# Mutations in a minibinder against a CARDB domain-containing protein

The target was a CARDB domain-containing protein from a Verrucomicrobiota bacterium.

Target sequence: MKTHKRSFIFAFALLCPLLAPAKTPKPLGPAPDLVIEKTTQTSSTFWVVKVKNAGNGDSAATTLKMVATPGGSYTCPVAAIKAGGTAEVPCRMPFKAREGMRCEFIVNPDKSITETSYANNRTVSSTNPKFN

Starting binder sequence: DEQRPFRLEGLEDLERLLERGEVSESVVRQAFAQVMAPDFRSREEEAAFFRELESLSPEGLLAAIRRRRSQ

Folding the sequences together gives this model.
């Protein structure tokens, strides 16, 4: 009886199934695509966030979430934006900017508006030390 | 008490932004409502304030900011 046991190579043929790109579902027909184009700190407590609707459909009103680290989470209203339009959205922290603080901005954070893409809905900015 | 100093700072920021033209008047009107939001006792009071702001000239807007600073 001879049994050579050397070689259970479990070649985990690693499946690499096709590299499927991550896909966001696309809406049928015209839809908005809300994009954060710019964030500007305008004072120790205020930011202005430029939001563009890069889609081919109008956007209803939504919100902008600002997450300060340290600090917490706040929301600011965003008015309706026509297709191709922009809005400048002020958003105030309930405290003064401090050295080392970071602010994350997310437009349409609850996805109450269906968009063609959510890829550029978020950005992170550091506070400007000239306001400390 | 602590809300008053924070509100006053916000009003000072708005006055400076408007006087220097660093942001649009539309942005200043929106930001003014954000600064005053804790003072509203009802949605009707908030809506009336928004209608007032939308009807103001730039000079009227500046005067309204200054009036609230002095209260």
């Amino acid at each position: 009886m001879k049994t050579h046991k050397r070689s259970f190579i479990f070649a985990f043929a690693l499946l690499c199934p096709l590299l499927a790109p991550a896909k966001t579902p696309k809406p049928l027909g015209p839809a908005p695509d809300l994009v954060i184009e710019k964030t500007t700190q305008t004072s120790s407590t205020f930011w202005v966030v430029k939001v563009k609707n890069a889609g081919n459909g109008d956007s209803a009103a939504t919100t902008l979430k600002m997450v300060a680290t340290p600090g917490g989470s706040y929301t600011c209203p965003v008015a309706a934006i026509k297709a191709g339009g922009t809005a400048e959205v002020p958003c105030r922290m309930p405290f003064k900017a401090r050295e080392g603080m970071r602010c994350e901005f997310i437009v349409n954070p609850d996805k109450s508006i269906t968009e063609t893409s959510y890829a550029n809905n978020r950005t992170v900015s550091s506070t400007n030390p000239k306001f400390n | 008490d602590e809300q008053r100093p924070f509100r006053l700072e916000g009003l000072e920021d708005l006055e400076r932004l408007l006087e220097r033209g660093e942001v649009s008047e539309s942005v200043v009107r929106q930001a003014f409502a954000q600064v005053m939001a804790p003072d509203f006792r009802s949605r009707e009071e908030e809506a009336a304030f928004f209608r007032e702001l939308e009807s103001l000239s730039p000079e009227g807007l500046l005067a309204a900011i200054r009036r609230r600073r002095s209260q």

All structures and binding changes described here were computed, not measured.

## Candidate 1

The binder received tyrosine in place of Asp13, arginine in place of Val27 and tyrosine in place of Gln30. Asp13 had hydrogen-bonded to target Ser43 and Thr45, while the other two touched target Pro90. Predicted binding was sharply reduced. No reliable pose emerged, possibly because the larger side chains crowded the interface.

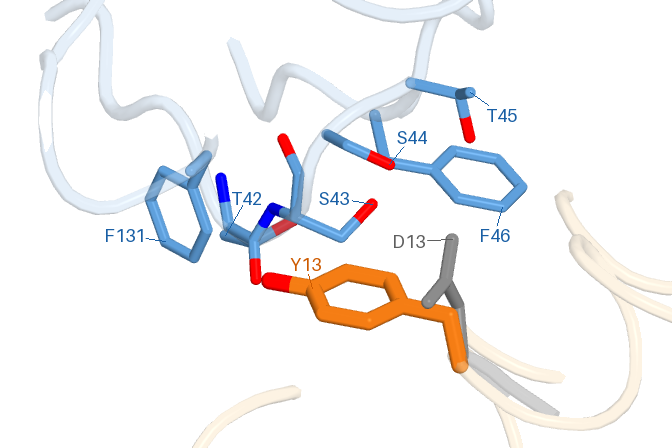
Tyrosine in place of Asp13, overlaid on the earlier pose near target Ser43 and Thr45, with the old side chain gray, the new orange and target residues blue. The close-ups each come from a single predicted structure, whose polar contacts are dashed; the text goes by what most predictions agree on, which may be fewer bonds.

## Candidate 2

This candidate carried serine in place of Gly10, isoleucine in place of Val27 and valine in place of Gln34. On the target, Gly10 had grazed Phe46 and Arg92, Val27 had touched Val48, Glu88 and Pro90, and Gln34 had hydrogen-bonded to the backbone of Pro90 and Arg92. It scored far below the incumbent and could not be placed reliably. Valine cannot form glutamine's side-chain hydrogen bonds, which may have contributed.

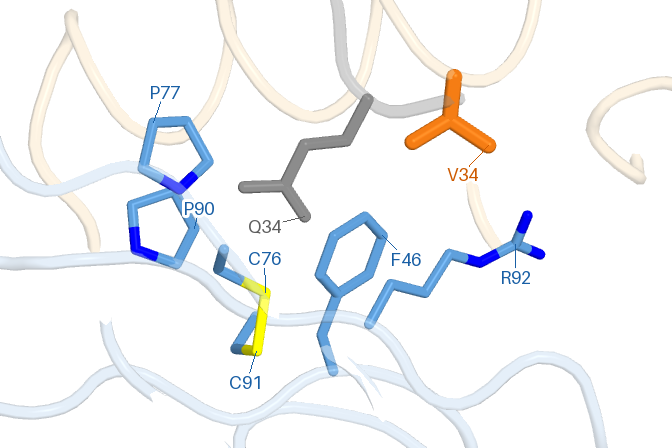
Valine in place of Gln34, overlaid on the earlier pose near target Pro90 and Arg92.

## Candidate 3

Leucine in place of Val27 and valine in place of Ala31 enlarged two binder residues that rested on target Pro90, with Ala31 also meeting target Phe46. The modelled interaction became much weaker. The pose was uncertain, but this face of the second helix may have lacked room for extra bulk.

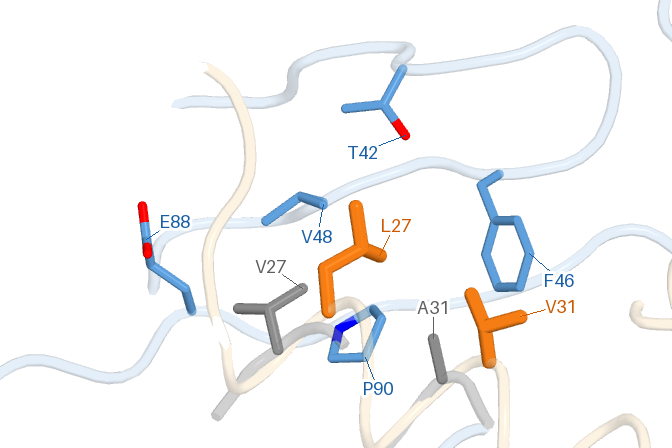
Leucine and valine in place of Val27 and Ala31, overlaid on the earlier pose near target Phe46 and Pro90.

## Candidate 4

The binder's first helix took methionine in place of Phe6 and glutamine in place of Glu9. Phe6 had contacted target Thr45, Arg92, Pro94 and Phe95, and Glu9 had formed a salt bridge with target Lys96. Predicted binding improved, and this candidate became the incumbent.

Met6 lay against target Pro94 and Phe95, Gln9 met target Thr45, and binder Asp13 gained hydrogen bonds to target Ser44 and the Thr45 backbone. Better seating on that loop may have outweighed the lost salt bridge, although neither mutation was tested alone.

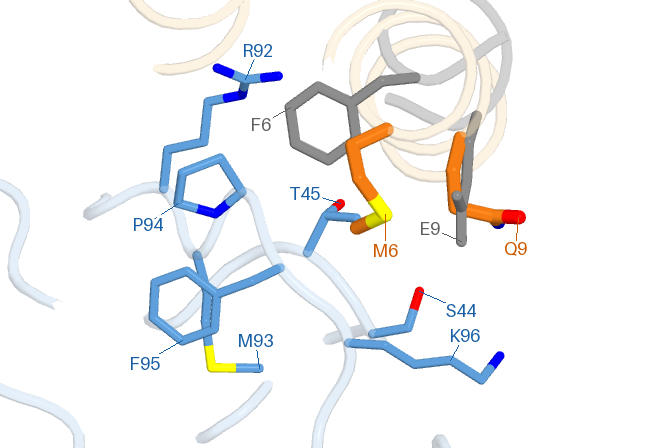
Methionine and glutamine in place of Phe6 and Glu9, with target Thr45, Pro94, Phe95 and Lys96.

## Candidate 5

The sole mutation was serine in place of binder Gly10, which had only brushed target Thr45 and Phe46. The candidate scored above the incumbent and replaced it. Ser10 hydrogen-bonded to target Thr45 and Arg92 and lay against Phe46, while the backbone of binder Met6 gained a hydrogen bond to target Arg92. The small hydroxyl side chain probably filled a gap between polar partners.

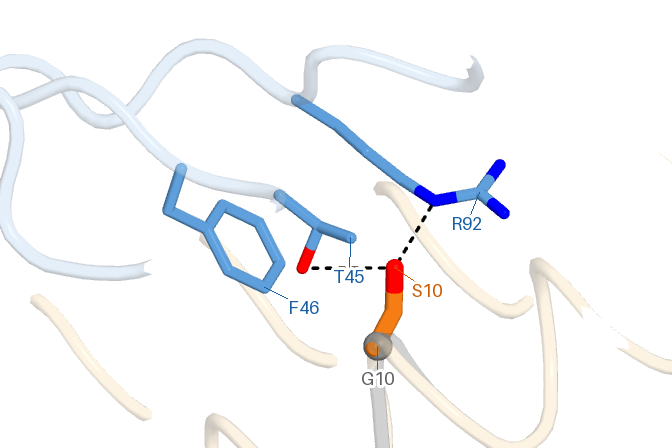
Serine in place of Gly10, with target Thr45, Phe46 and Arg92.

## Candidate 6

The mutations were tyrosine in place of Leu14, leucine in place of Val27 and phenylalanine in place of Gln34. On the target, Leu14 had touched Phe46, Val27 had touched Glu88 and Pro90, and Gln34 had bonded to the backbone. The combination was predicted to be severely damaging. No dependable pose remained, perhaps reflecting added bulk and lost hydrogen bonds.

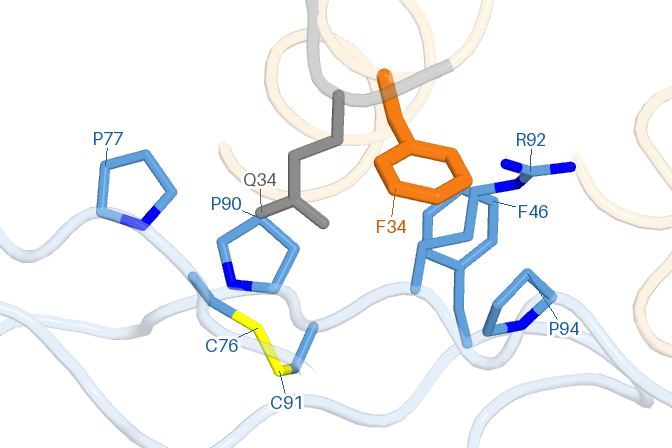
Phenylalanine in place of Gln34, overlaid on the earlier pose near target Pro77, Pro90 and Arg92.

## Candidate 7

Lysine in place of Leu8, proline in place of Glu25 and valine in place of Ala33 altered binder positions with no consistent target contact. Predicted binding was essentially unchanged, and the incumbent stayed. The new residues also remained off the interface, which probably explained the tolerance.

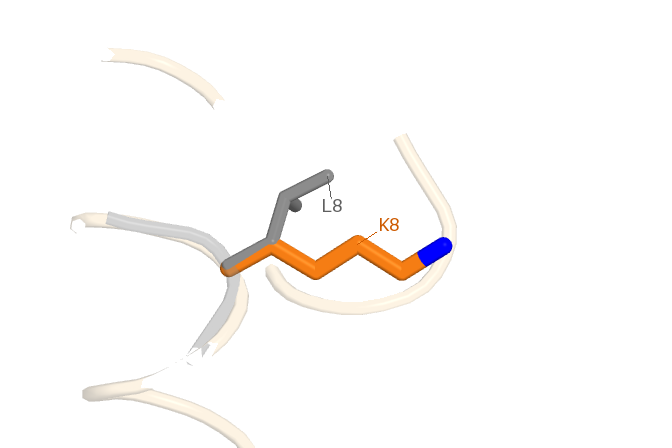
Lysine in place of Leu8, with no target residue near enough to draw.

## Candidate 8

Methionine in place of binder Arg7 removed a positive charge that had lightly touched target Arg92. The mutation was predicted to be tolerated but was not kept. Met7 made the same marginal contact, suggesting that this charge mattered little.

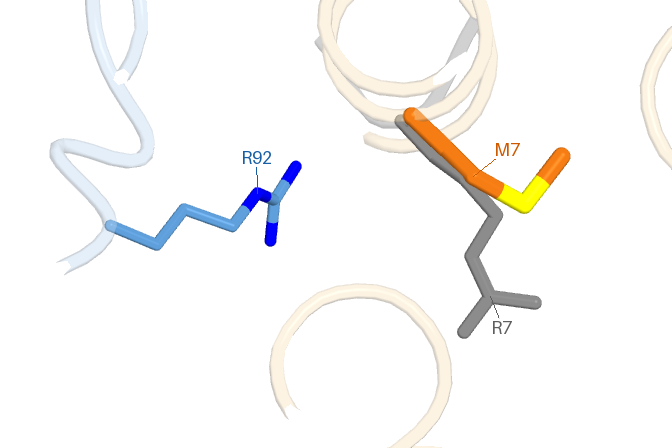
Methionine in place of Arg7, with target Arg92.

## Candidate 9

The binder received arginine in place of Gln30, which had rested on target Pro90, and lysine in place of Pro58, which lay off the interface. Predicted binding was greatly reduced. Arg30 still met Pro90, while binder Val35 lost contact with target Phe46. These modest changes did not explain so large a decline.

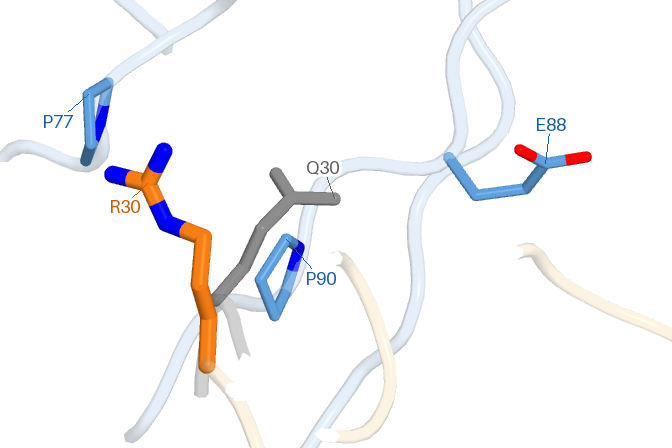
Arginine in place of Gln30, with target Pro77, Glu88 and Pro90.

## Candidate 10

This candidate combined glutamate in place of Asp13, glutamate in place of Leu14 and leucine in place of Gln30. The original residues had engaged target Ser43 through Thr45, Phe46 and Pro90, respectively. It scored far below the incumbent, without a credible pose. A longer acid may have misaligned the hydrogen bonds, and a charge would poorly suit the Phe46 ring.

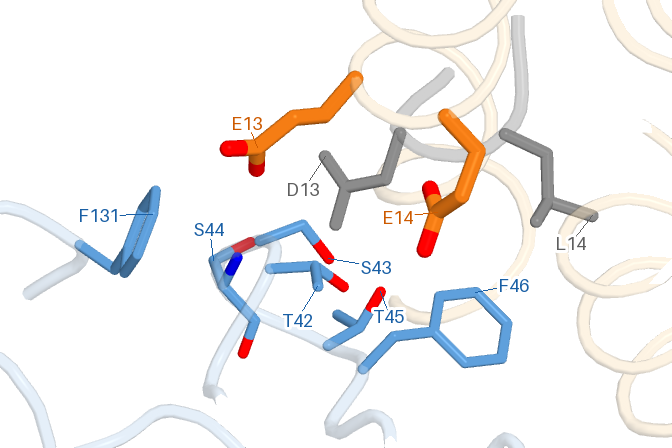
Glutamates in place of Asp13 and Leu14, overlaid on the earlier pose near target Ser43, Thr45 and Phe46.

## Candidate 11

Asparagine was introduced in place of binder Leu17, which had leaned on target Thr42. The modelled interaction was about as strong as before, and the incumbent remained. Asn17 hydrogen-bonded to the Thr42 backbone, apparently an even exchange for the nonpolar contact.

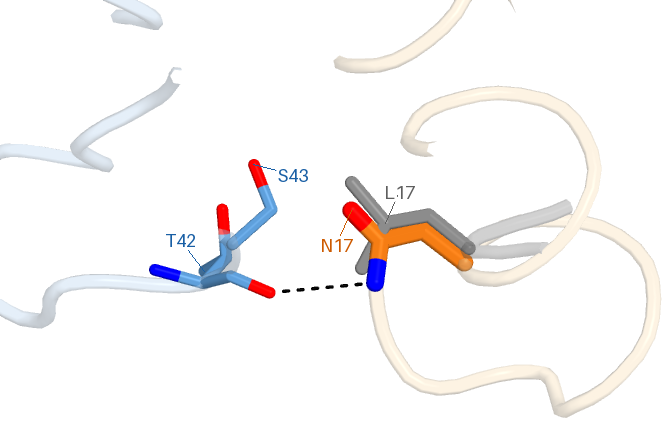
Asparagine in place of Leu17, with target Thr42 and Ser43.

## Candidate 12

The binder took tyrosine in place of Asp13, phenylalanine in place of Gln30 and methionine in place of Gln34. Asp13 had hydrogen-bonded to target Ser43 through Thr45, Gln30 had touched target Pro90, and Gln34 had bonded to the target backbone. Predicted binding fell steeply. The binder could not be positioned with confidence, plausibly because both helices had lost polar anchors.

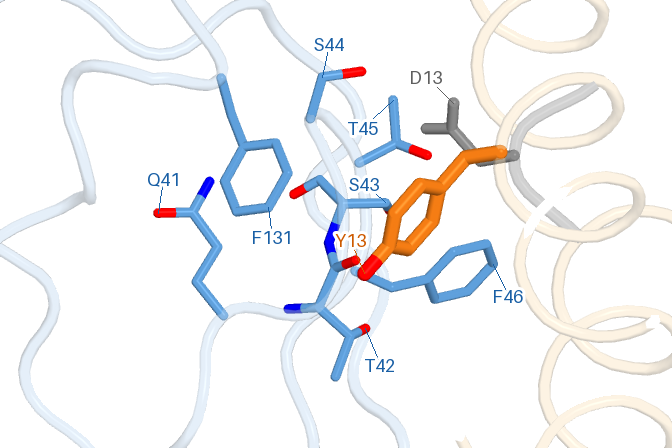
Tyrosine in place of Asp13, overlaid on the earlier pose near target Ser43, Ser44 and Thr45.

## Candidate 13

Isoleucine in place of binder Ser10 removed the hydroxyl that had bonded to target Thr45 and Arg92. The modelled interaction became weaker. Ile10 touched both residues without hydrogen bonding, and binder Met6 and Asp13 also lost hydrogen bonds. Added nonpolar packing apparently could not replace this polar network.

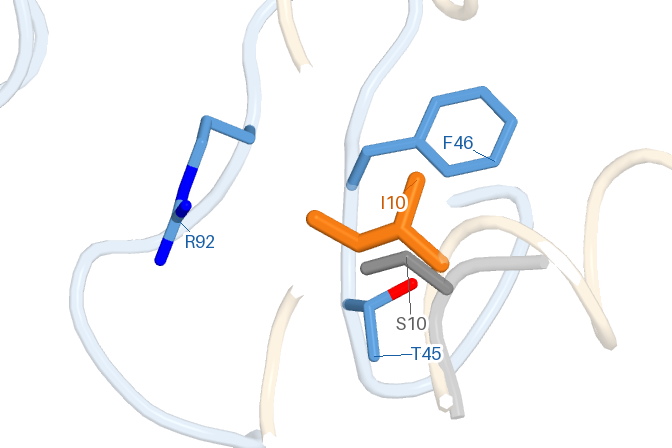
Isoleucine in place of Ser10, with target Thr45, Phe46 and Arg92.

## Candidate 14

The binder's second helix received glycine in place of Ala31, threonine in place of Val35 and isoleucine in place of Asp39. Ala31 had contacted target Phe46 and Pro90, Val35 had contacted Phe46, and Asp39 had no steady target partner. The set was predicted to be advantageous and was carried forward.

Gly31 and Thr35 only grazed the target, and Ile39 stayed off the interface, so the contacts did not explain the gain. Relief of crowding was possible, but no single mutation could be credited.

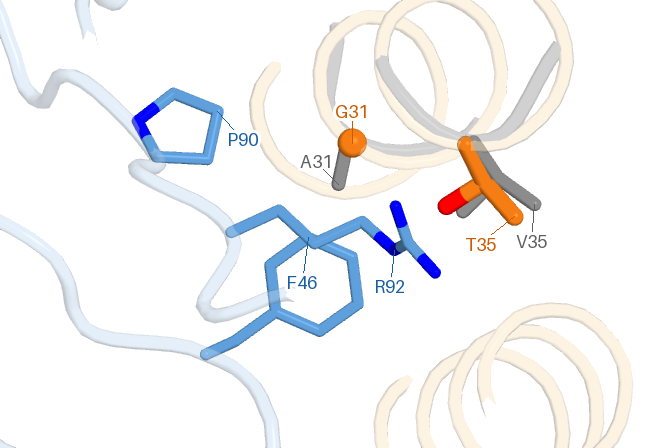
Glycine and threonine in place of Ala31 and Val35, with target Phe46, Pro90 and Arg92.

## Candidate 15

Tyrosine in place of Gln30 accompanied arginine in place of Gln34. Both binder glutamines had engaged target Pro90, and Gln34 had also reached target Pro77 and Arg92. The pair scored far below the incumbent. No trustworthy pose was obtained, and the larger residues may have prevented hydrogen bonding to the target strand.

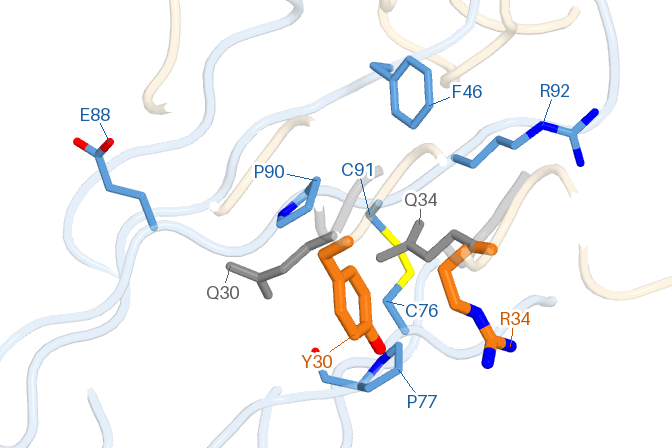
Tyrosine and arginine in place of Gln30 and Gln34, overlaid on the earlier pose near target Pro77, Pro90 and Arg92.

## Candidate 16

The mutations were alanine in place of Ser10, tyrosine in place of Glu22 and isoleucine in place of Val27. On the target, Ser10 had bonded to Thr45 and Arg92, Glu22 had grazed Thr42, and Val27 had touched Val48, Glu88 and Pro90. Predicted binding was strongly reduced.

In the binder, Ile27 kept valine's partners, Tyr22 made no lasting contact, Ala10 lacked serine's hydrogen bonds, and Met6 lost its backbone bond to target Arg92. The missing hydroxyl was a likely contributor, though it was not isolated.

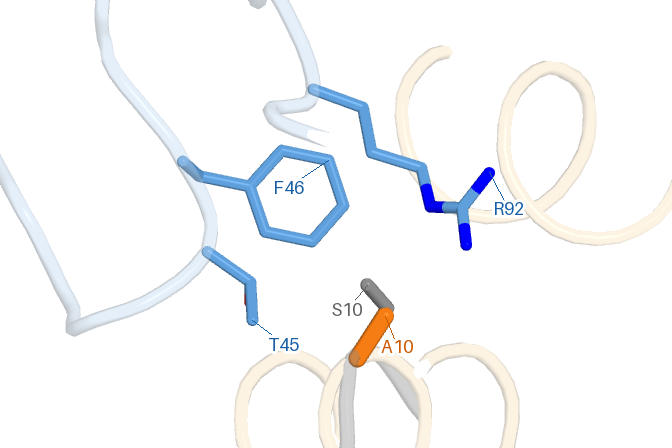
Alanine in place of Ser10, with target Thr45, Phe46 and Arg92.

## Candidate 17

This candidate carried aspartate in place of Met6, arginine in place of Glu25 and lysine in place of Pro58. Of these binder residues, only Met6 had steadily engaged the target, at Arg92, Pro94, Phe95 and Lys96. It scored below the incumbent. Asp6 formed a salt bridge with target Arg92 but no longer reached Phe95 or Lys96. Lost packing may have outweighed the charge pairing, although the other mutations could have contributed.

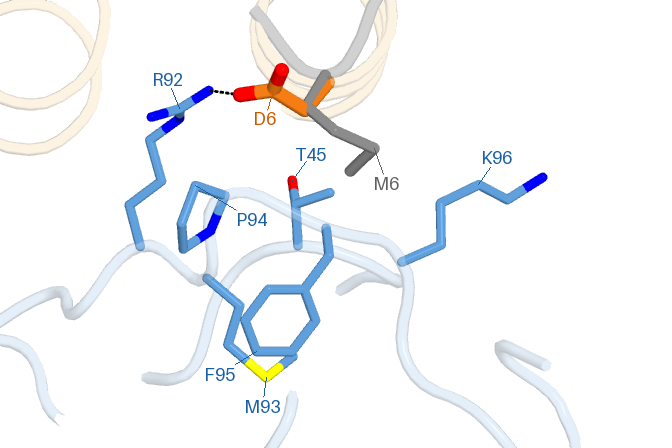
Aspartate in place of Met6, with target Arg92, Pro94, Phe95 and Lys96.

## Final design and predicted preferences

Candidate 14 was the best design and scored far above the start. It carried Met6, Gln9, Ser10, Gly31, Thr35 and Ile39.

Final binder sequence: DEQRPMRLQSLEDLERLLERGEVSESVVRQGFAQTMAPIFRSREEEAAFFRELESLSPEGLLAAIRRRRSQ

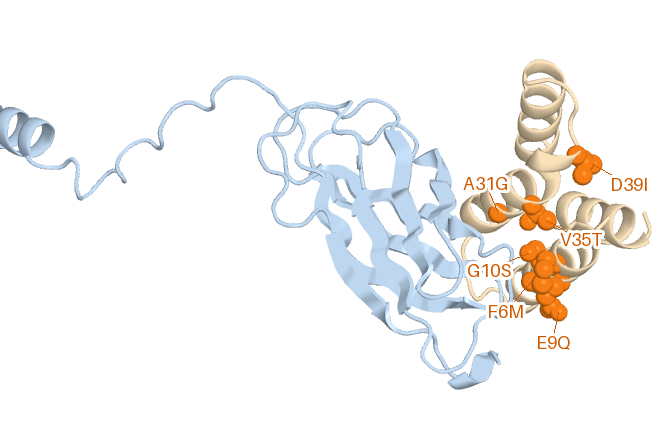
The final complex, with the target pale blue, the binder pale orange and side chains that differ from the start as orange spheres.

On the binder's first helix, the predictions favored a small hydroxyl at position 10 for target Thr45 and Arg92, the only gain traced to a single mutation. The favored interface also had a flexible nonpolar residue at 6 against target Pro94 through Lys96, aspartate at 13 bonding to target Ser43 through Thr45, and leucine at 14 on target Phe46. On the second helix, it had compact valine at 27 and glutamine at 30 on target Pro90, small residues at 31 and 35, and glutamine at 34 bonding to the target backbone.

Binder positions 7 and 17 tolerated the mutations tried. The predictions disfavored nonpolar replacements for Ser10, along with combinations that put acids at 6 or 14, enlarged 13, 27 or 31, or replaced Gln30 or Gln34.